# Designing a minibinder against an ABM domain-containing protein

The surface that this binder covers on its target, an ABM domain-containing protein, runs from a helical stretch to a neighbouring strand and mixes aromatic side chains with charged ones. The binder is a helical chain of 70 residues. All structures and outcomes here are computed, and none has been checked at the bench.

Target sequence: METSMETTLLAAFTGSPAPTTFIVNVIHVHPGKQEEAFAIIQDVVHYVAERKEGFLWSSLAKSTDGQTVVNVEAIQGAGSVDEFFSDPAFVEKFRKLDTVSKSEFHTYRVDDLVLPKLKTA

Starting binder sequence: SELSESDKIFIFGLAKKGNLKGIKKIYDDYKEANDEEAIRQLKELAEKYLKEFHPDGNSEVLKEFYKIFY

Predicted starting complex, target first:
């Protein structure tokens, strides 16, 4: 019951089913380049969000210490991390990161989603 | 010069899927730029990953790779 309610709440909040895969890019920015790197990856993710099969949502975040930007893509299904690697528009947008950062990619199977329990009246 | 960090990531994913057309597009970018060292690095890296992910000596992907790039 509680797990089912938590899954239903997550779907209602995000407008999408629970993810089965996370594709994570930890972007290690060059000194002083966090904002520029964020703008670049933000443009990339917005391009991908309308085009990627299984895309549910993405969380983009800047580290508070200024050293990284992270993109956590939530996917339903196995995900195809390389779907866009031969798309010229994607490649051009993504390559801009090379001047300001270094990407660290990881793909995760989502083994658990822990949410606080809903309060019922 | 050298193969960019982004292109190394692309080569890994493309080689894993056996997507030689995708690898060729990146190769052509460096060929147009006359970047012989980046081309050398690309061939070396792509071959490494193709052997790892498509290790069968009867694999058409690896045979086609040698035909296209060598």
């Amino acid at each position: 019951m509680e797990t089912s309610m938590e899954t239903t709440l997550l779907a209602a909040f995000t407008g999408s089913p629970a993810p089965t895969t996370f594709i994570v890019n930890v972007i290690h920015v060059h000194p002083g380049k966090q904002e520029e790197a964020f703008a670049i990856i933000q443009d990339v993710v917005h391009y991908v969000a309308e085009r990627k099969e299984g895309f549910l949502w993405s969380s983009l975040a800047k580290s508070t210490d200024g050293q990284t930007v992270v993109n956590v893509e939530a996917i339903q299904g196995a995900g195809s991390v390389d779907e866009f690697f031969s798309d010229p528009a994607f490649v051009e947008k993504f390559r801009k990161l090379d001047t300001v950062s270094k990407s660290e990619f990881h793909t995760y199977r989502v083994d658990d989603l822990v949410l606080p329990k809903l309060k019922t009246a | 010069s050298e193969l960019s960090e982004s292109d190394k990531i692309f080569i890994f994913g493309l080689a894993k899927k056996g997507n030689l057309k995708g690898i060729k597009k990146i190769y052509d970018d460096y060929k147009e730029a006359n970047d012989e060292e980046a081309i050398r690095q690309l061939k070396e890296l792509a071959e490494k990953y193709l052997k790892e992910f498509h290790p069968d000596g009867n694999s058409e992907v690896l045979k086609e790779f040698y035909k296209i790039f060598y």

At the outset, the binder's first helix makes most of the contacts, with Phe10 lying against the target's Phe85, Phe90, Val91 and Phe94. The binder's Asp7 and Asp29 form salt bridges with the target's Arg95. Each trial alters the current lead, the best design so far, and is compared with it.

## E5F

What happens when Glu5, in the binder's first helix, becomes phenylalanine? Predicted affinity decreases, and the starting design stays. The glutamate rests against the target's Lys102, where a negative charge may be welcome. The variant has no reliable pose, so we cannot say what the ring does there.

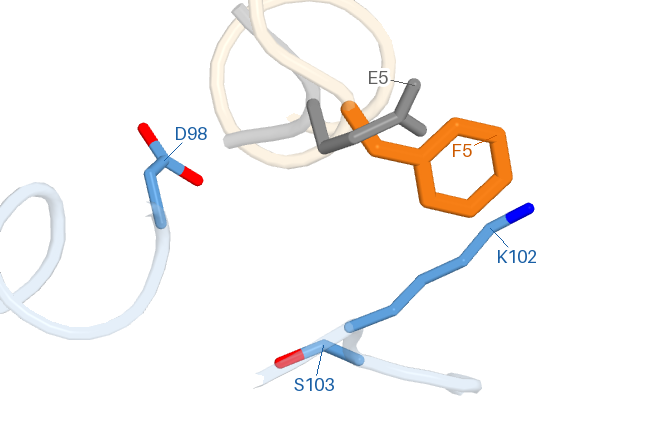
E5F overlaid on the earlier pose near the target's Asp98, Lys102 and Ser103, with the old side chain gray, the new one orange and target residues blue. Only one of the repeated predictions is pictured each time, with dashes for its possible hydrogen bonds; only those that persist from model to model count as bonds in the text.

## L14F and G18E

How does the binder fare with L14F in its first helix and G18E in the following loop? It is predicted to bind better and becomes the current lead. Leu14 lies against the target's Phe85, whereas in a shifted pose the larger Phe14 covers the target's Ser86 and Val91. Position 18 makes no lasting contact as either residue.

The binder's Lys16 gains a salt bridge to the target's Asp82, and its Phe10 reaches the target's Arg95. Its Ser6, however, loses contact with Arg95 and a backbone hydrogen bond to the target's Asp98, an acid that now sits close to the binder's Asp7. The new ring is a plausible contributor, but the substitutions are not separated.

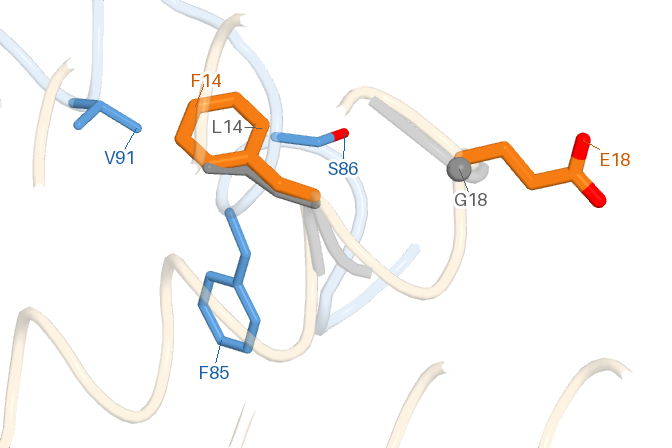
L14F and G18E, with the old binder overlaid on the new pose, beside the target's Phe85, Ser86 and Val91.

## I26K

What does lysine do in place of Ile26, in the binder's second helix? Predicted affinity is much lower, and no dependable pose emerges. Ile26 leans on the target's Arg95. Lysine would probably bring a like charge near that arginine, and may also disturb packing between the binder's helices.

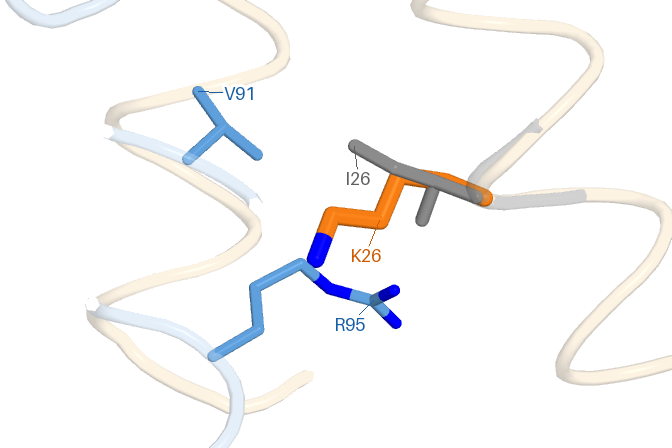
I26K overlaid on the earlier pose, near the target's Val91 and Arg95.

## I9K

And what does lysine do in place of Ile9, in the first helix? Predicted affinity increases, so I9K is carried forward. Isoleucine touches the target's Phe85 and Phe105, while lysine keeps only Phe85. The binder's Phe14 now also reaches the target's Pro88, and its Lys16 loses the salt bridge to the target's Asp82. Lysine can lay its carbon chain along a ring and leave its charge in water, though the contacts do not clearly explain the gain.

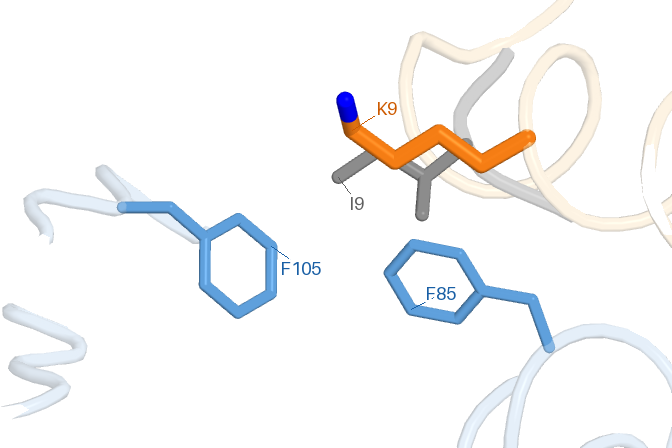
I9K beside the target's Phe85 and Phe105.

## D29W

How does tryptophan compare with Asp29 in the binder's second helix? The variant is predicted to bind far worse. The salt bridge to the target's Arg95 gives way to packing against Arg95 and Val91, and the binder's Ile26 loses its own contact with that arginine. The bulky ring seems a poor exchange for a small polar partner.

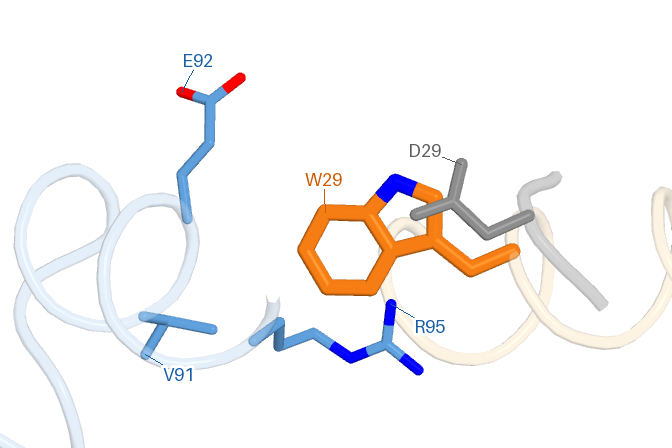
D29W near the target's Val91, Glu92 and Arg95.

## D7N and G13S

What follows from two small substitutions in the first helix, D7N and G13S? Predicted affinity falls sharply, leaving no trustworthy pose. Asparagine removes the charge that pairs the binder's Asp7 with the target's Arg95, though it would also ease any repulsion from the target's Asp98. Serine adds a hydroxyl where Gly13 just grazes the target's Phe85 and Ser86. Either could be responsible.

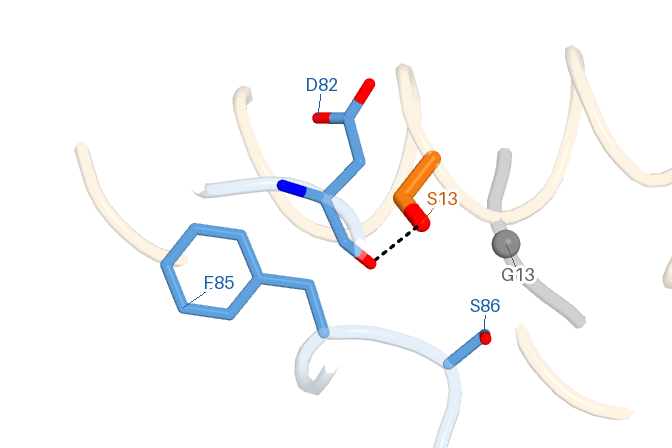
G13S near the target's Asp82, Phe85 and Ser86.

## K9I, F14L, N19G and H54Y

What if K9I and F14L restore two original residues, alongside the loop substitutions N19G and H54Y? Predicted affinity is far lower, and the binder cannot be placed with confidence. The variant gives up Lys9, which lies on the target's Phe85, and Phe14, which covers the target's Ser86, Pro88 and Val91. The binder's Asn19 only brushes Pro88, and its His54 has no regular contact. The reversions are the likelier cause, but neither is isolated.

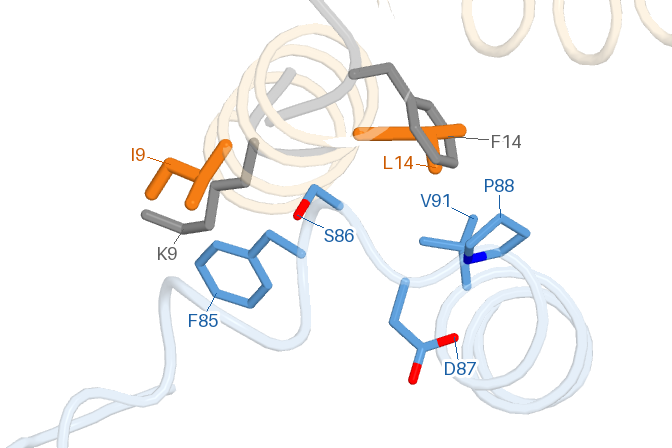
K9I and F14L overlaid on the earlier pose, near the target's Phe85, Ser86, Pro88 and Val91.

## K9R and I26V

How do the conservative substitutions K9R and I26V turn out? Together they are predicted to bind worse than the current lead. The binder's Arg9 adds the target's Phe105 to the existing contact with Phe85, and the shorter Val26 still meets the target's Arg95. The contacts do not account for the decline, a reminder that touching more of the target need not help.

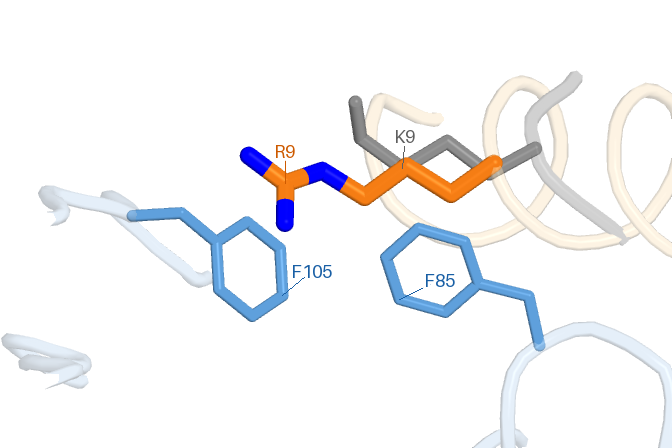
K9R beside the target's Phe85 and Phe105.

## F14W

What happens when the binder's Phe14 grows into tryptophan? Predicted affinity decreases steeply, and no convincing pose remains. Phenylalanine fits against the target's Ser86, Pro88 and Val91, a shallow patch that may be unable to accommodate a double ring.

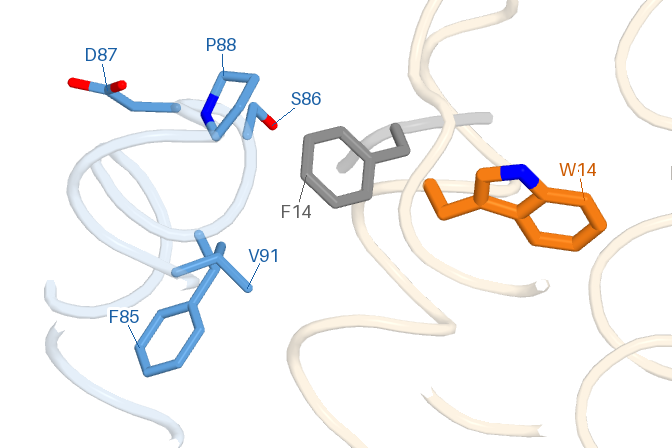
F14W near the target's Phe85, Ser86, Asp87, Pro88 and Val91.

## G13A

What does a methyl group at binder position 13 change? Predicted affinity is about the same, and the current lead keeps glycine. Alanine turns a glancing contact with the target's Phe85 and Ser86 into proper packing. There appears to be room for it, but little reward.

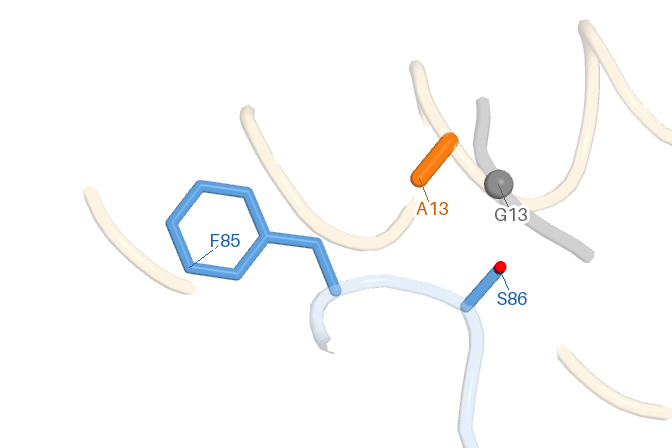
G13A beside the target's Phe85 and Ser86.

## G13N

What about asparagine at the same position? Predicted affinity is lower. Asn13 meets the target's Phe85, and the binder's Glu5 gains contact with the target's Phe105. However, the binder's Phe14 loses the target's Pro88, and its Lys17 loses the target's Ser86. The larger, polar side chain may prop this end of the helix away from the surface.

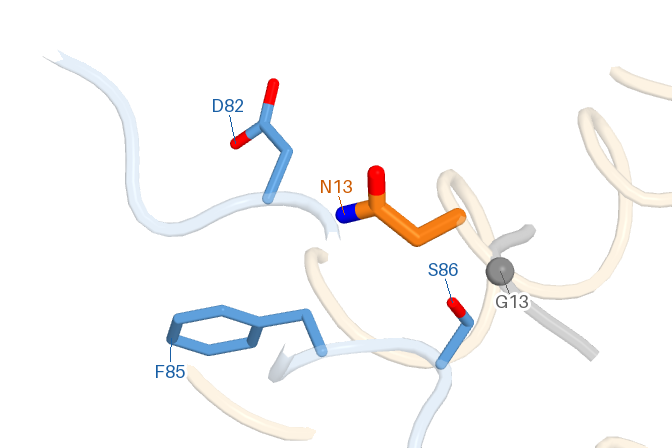
G13N near the target's Asp82, Phe85 and Ser86.

## K9M and G13S

How does K9M fare together with G13S? The pair is predicted to bind much worse and yields no reliable pose. Methionine removes the charge from a binder side chain lying on the target's Phe85, while serine puts a polar group near the same ring. Both variants containing Ser13 fare badly, which casts suspicion on it, although it is never tested alone.

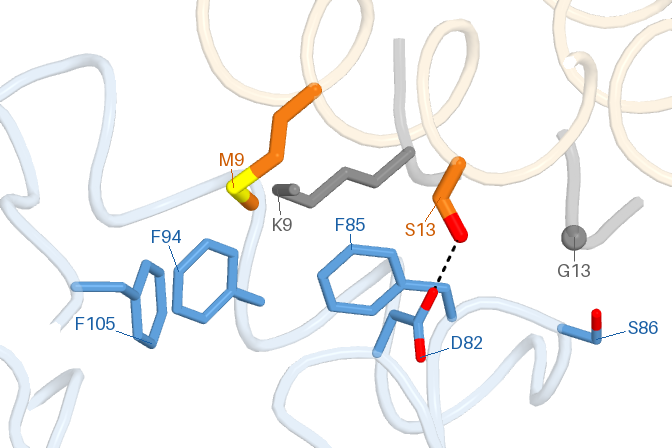
K9M and G13S near the target's Asp82, Phe85, Ser86, Phe94 and Phe105.

## D7S

What happens when the binder's Asp7 alone becomes serine? Predicted affinity drops a long way, and the pose becomes uncertain. This substitution isolates position 7. Serine cannot form the salt bridge with the target's Arg95, and that pairing evidently outweighs any cost of sitting near the target's Asp98.

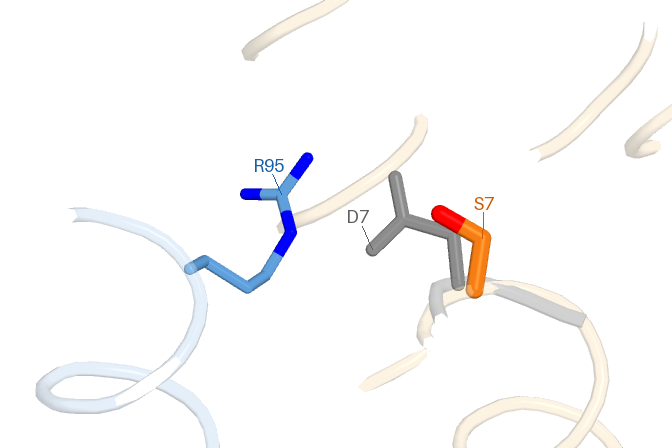
D7S overlaid on the earlier pose, beside the target's Arg95.

## D7V, K9R, F10Y and D29P

What comes of combining D7V, K9R, F10Y and D29P? Predicted affinity is far lower, with no dependable pose. Both acidic partners of the target's Arg95 disappear, and proline may distort the binder's second helix. Tyr10 adds a hydroxyl to the ring nestled among the target's Phe85, Phe90, Val91 and Phe94, while Arg9 alters another contact with Phe85. Losing Asp7 could be enough, so we learn little about the others.

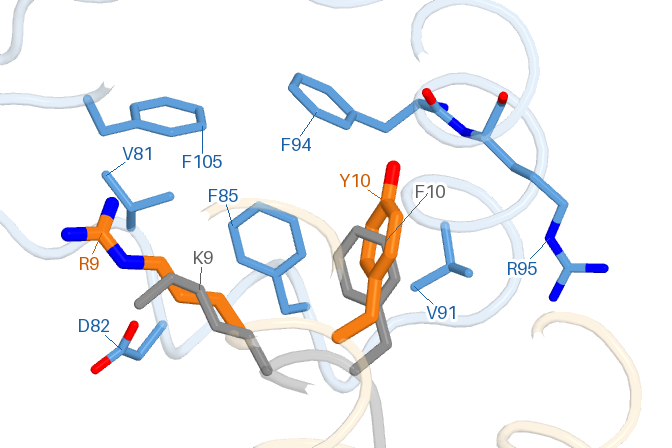
F10Y and K9R near target residues including Phe85, Val91, Phe94, Arg95 and Phe105.

## F12R

What does arginine do in place of Phe12, a first-helix residue with no lasting target contact? Predicted affinity is higher, and this variant becomes the current lead. Arg12 only just reaches the target's Asp82. Attraction between opposite charges may help, as may removing a hydrophobic ring from the binder's surface, but so faint a contact settles neither idea.

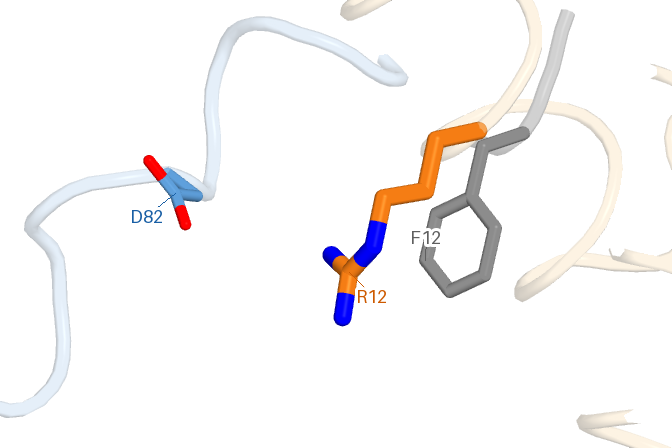
F12R near the target's Asp82.

## K9M, R12K, L50F and V61I

How do K9M and R12K perform with L50F and V61I, in the binder's third and fourth helices? Predicted affinity decreases. Met9 touches the target's Phe85 and Phe105, as Lys9 does in the current lead. Lys12 keeps the positive charge but loses the light contact with the target's Asp82. Positions 50 and 61 make no steady target contact, and the cause cannot be assigned to any one substitution.

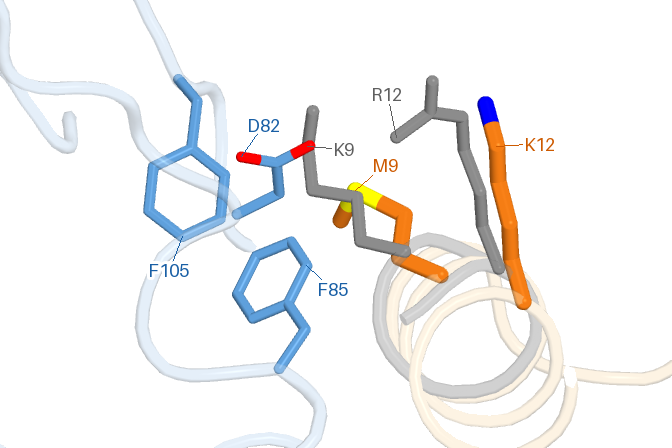
K9M and R12K near the target's Asp82, Phe85 and Phe105.

## E5F, E18G, A38K and H54Y

What happens when E5F returns, this time with E18G, A38K and H54Y? The variant is predicted to bind better, and all four substitutions are carried forward. The binder's Glu5 merely skims the target's Ser103, whereas Phe5 lies along the strand at Glu104, Phe105 and His106. The binder's Ser6 loses its hydrogen bond to the target's Asp98.

The other substitutions, in loops and the third helix, make no steady target contact. The ring is the most visible explanation, though it is not isolated. Because E5F alone lowers predicted affinity in the starting design, its value probably depends on the surrounding sequence and pose.

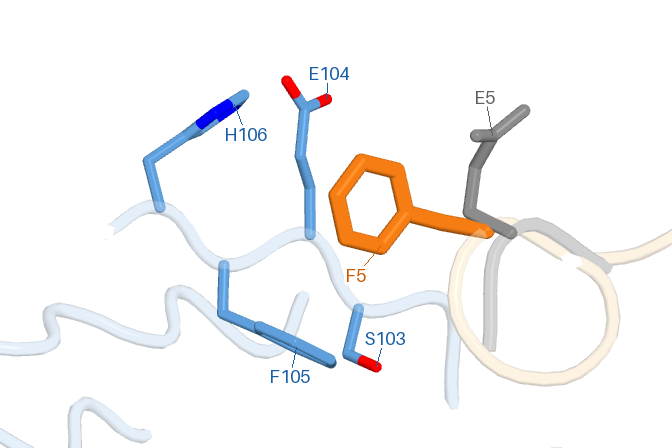
E5F beside the target's Ser103, Glu104, Phe105 and His106.

## F5V and D29Q

What is the effect of F5V together with D29Q? Predicted affinity is lower. The binder's Val5 retains the target's Phe105 but no longer reaches Glu104 or His106. Its Gln29 exchanges the salt bridge with the target's Arg95 for a hydrogen bond. Either reduced coverage of the strand or the altered pairing could matter.

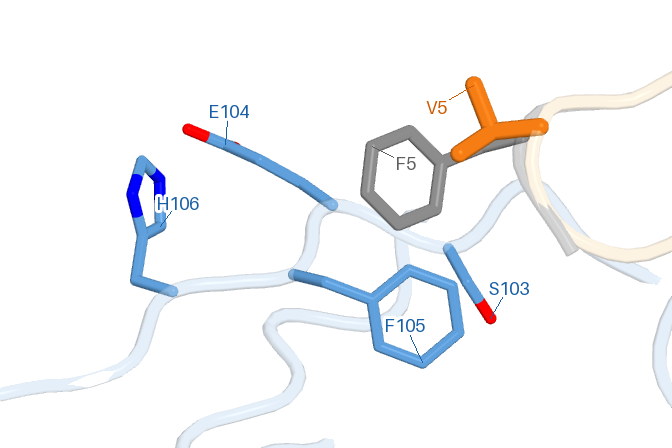
F5V beside the target's Ser103, Glu104, Phe105 and His106.

## D29S

And if the binder's Asp29 becomes serine, with nothing else changed? Predicted affinity is essentially unchanged, and the current lead keeps aspartate. Ser29 makes a hydrogen bond to the target's Arg95, so the charge appears dispensable here, unlike at position 7. This hints that valine contributes to the previous decline, although glutamine is longer than serine and could carry its own cost.

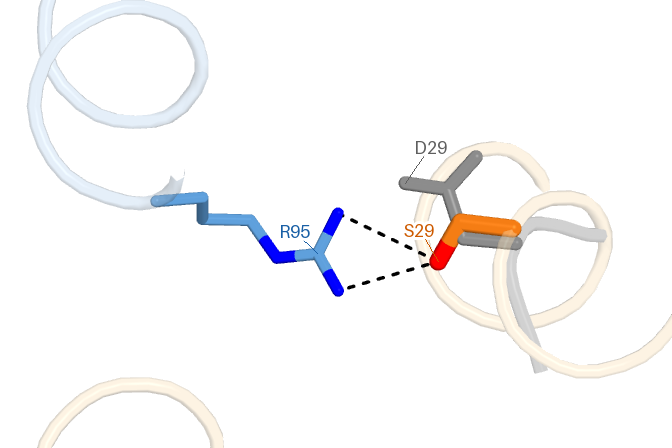
D29S beside the target's Arg95.

## What this target wants from a binder

The best design overall is predicted to bind far better than the starting one, and its modelled interface is confident. It carries E5F, I9K, F12R, L14F, A38K and H54Y, with position 18 back at glycine.

Final binder sequence: SELSFSDKKFIRGFAKKGNLKGIKKIYDDYKEANDEEKIRQLKELAEKYLKEFYPDGNSEVLKEFYKIFY

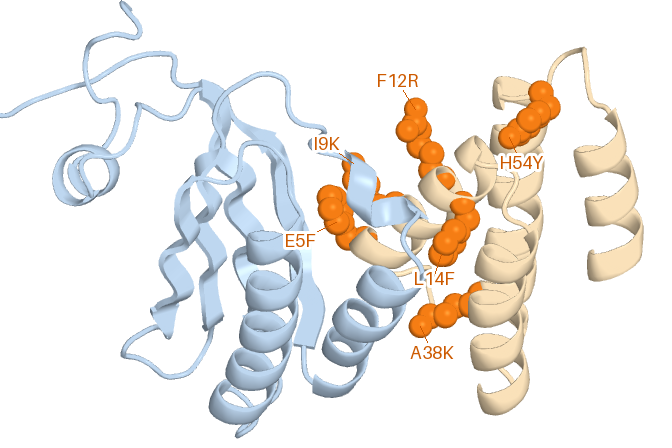
The whole final complex, with the target pale blue, the binder pale orange and side chains that differ from the start as orange spheres.

The predictions favor a first helix that presents phenylalanines to adjoining patches of the target. The binder's Phe10 sits centrally against Phe85, Phe90, Val91 and Phe94, though it is never varied alone. Its Phe14 covers Ser86, Pro88 and Val91, and in the final context its Phe5 covers the strand around Phe105. Lysine is preferred at binder position 9, beside the target's Phe85 and Phe105, and arginine at position 12, near the target's Asp82.

Around the target's Arg95, the predictions favor aspartate at binder position 7, isoleucine at 26 and a small polar partner, aspartate or serine, at 29. Binder position 13 does best with glycine or alanine. They argue against removing the charge at 7, placing lysine at 26, putting a polar side chain at 13, or crowding position 14 or 29 with tryptophan.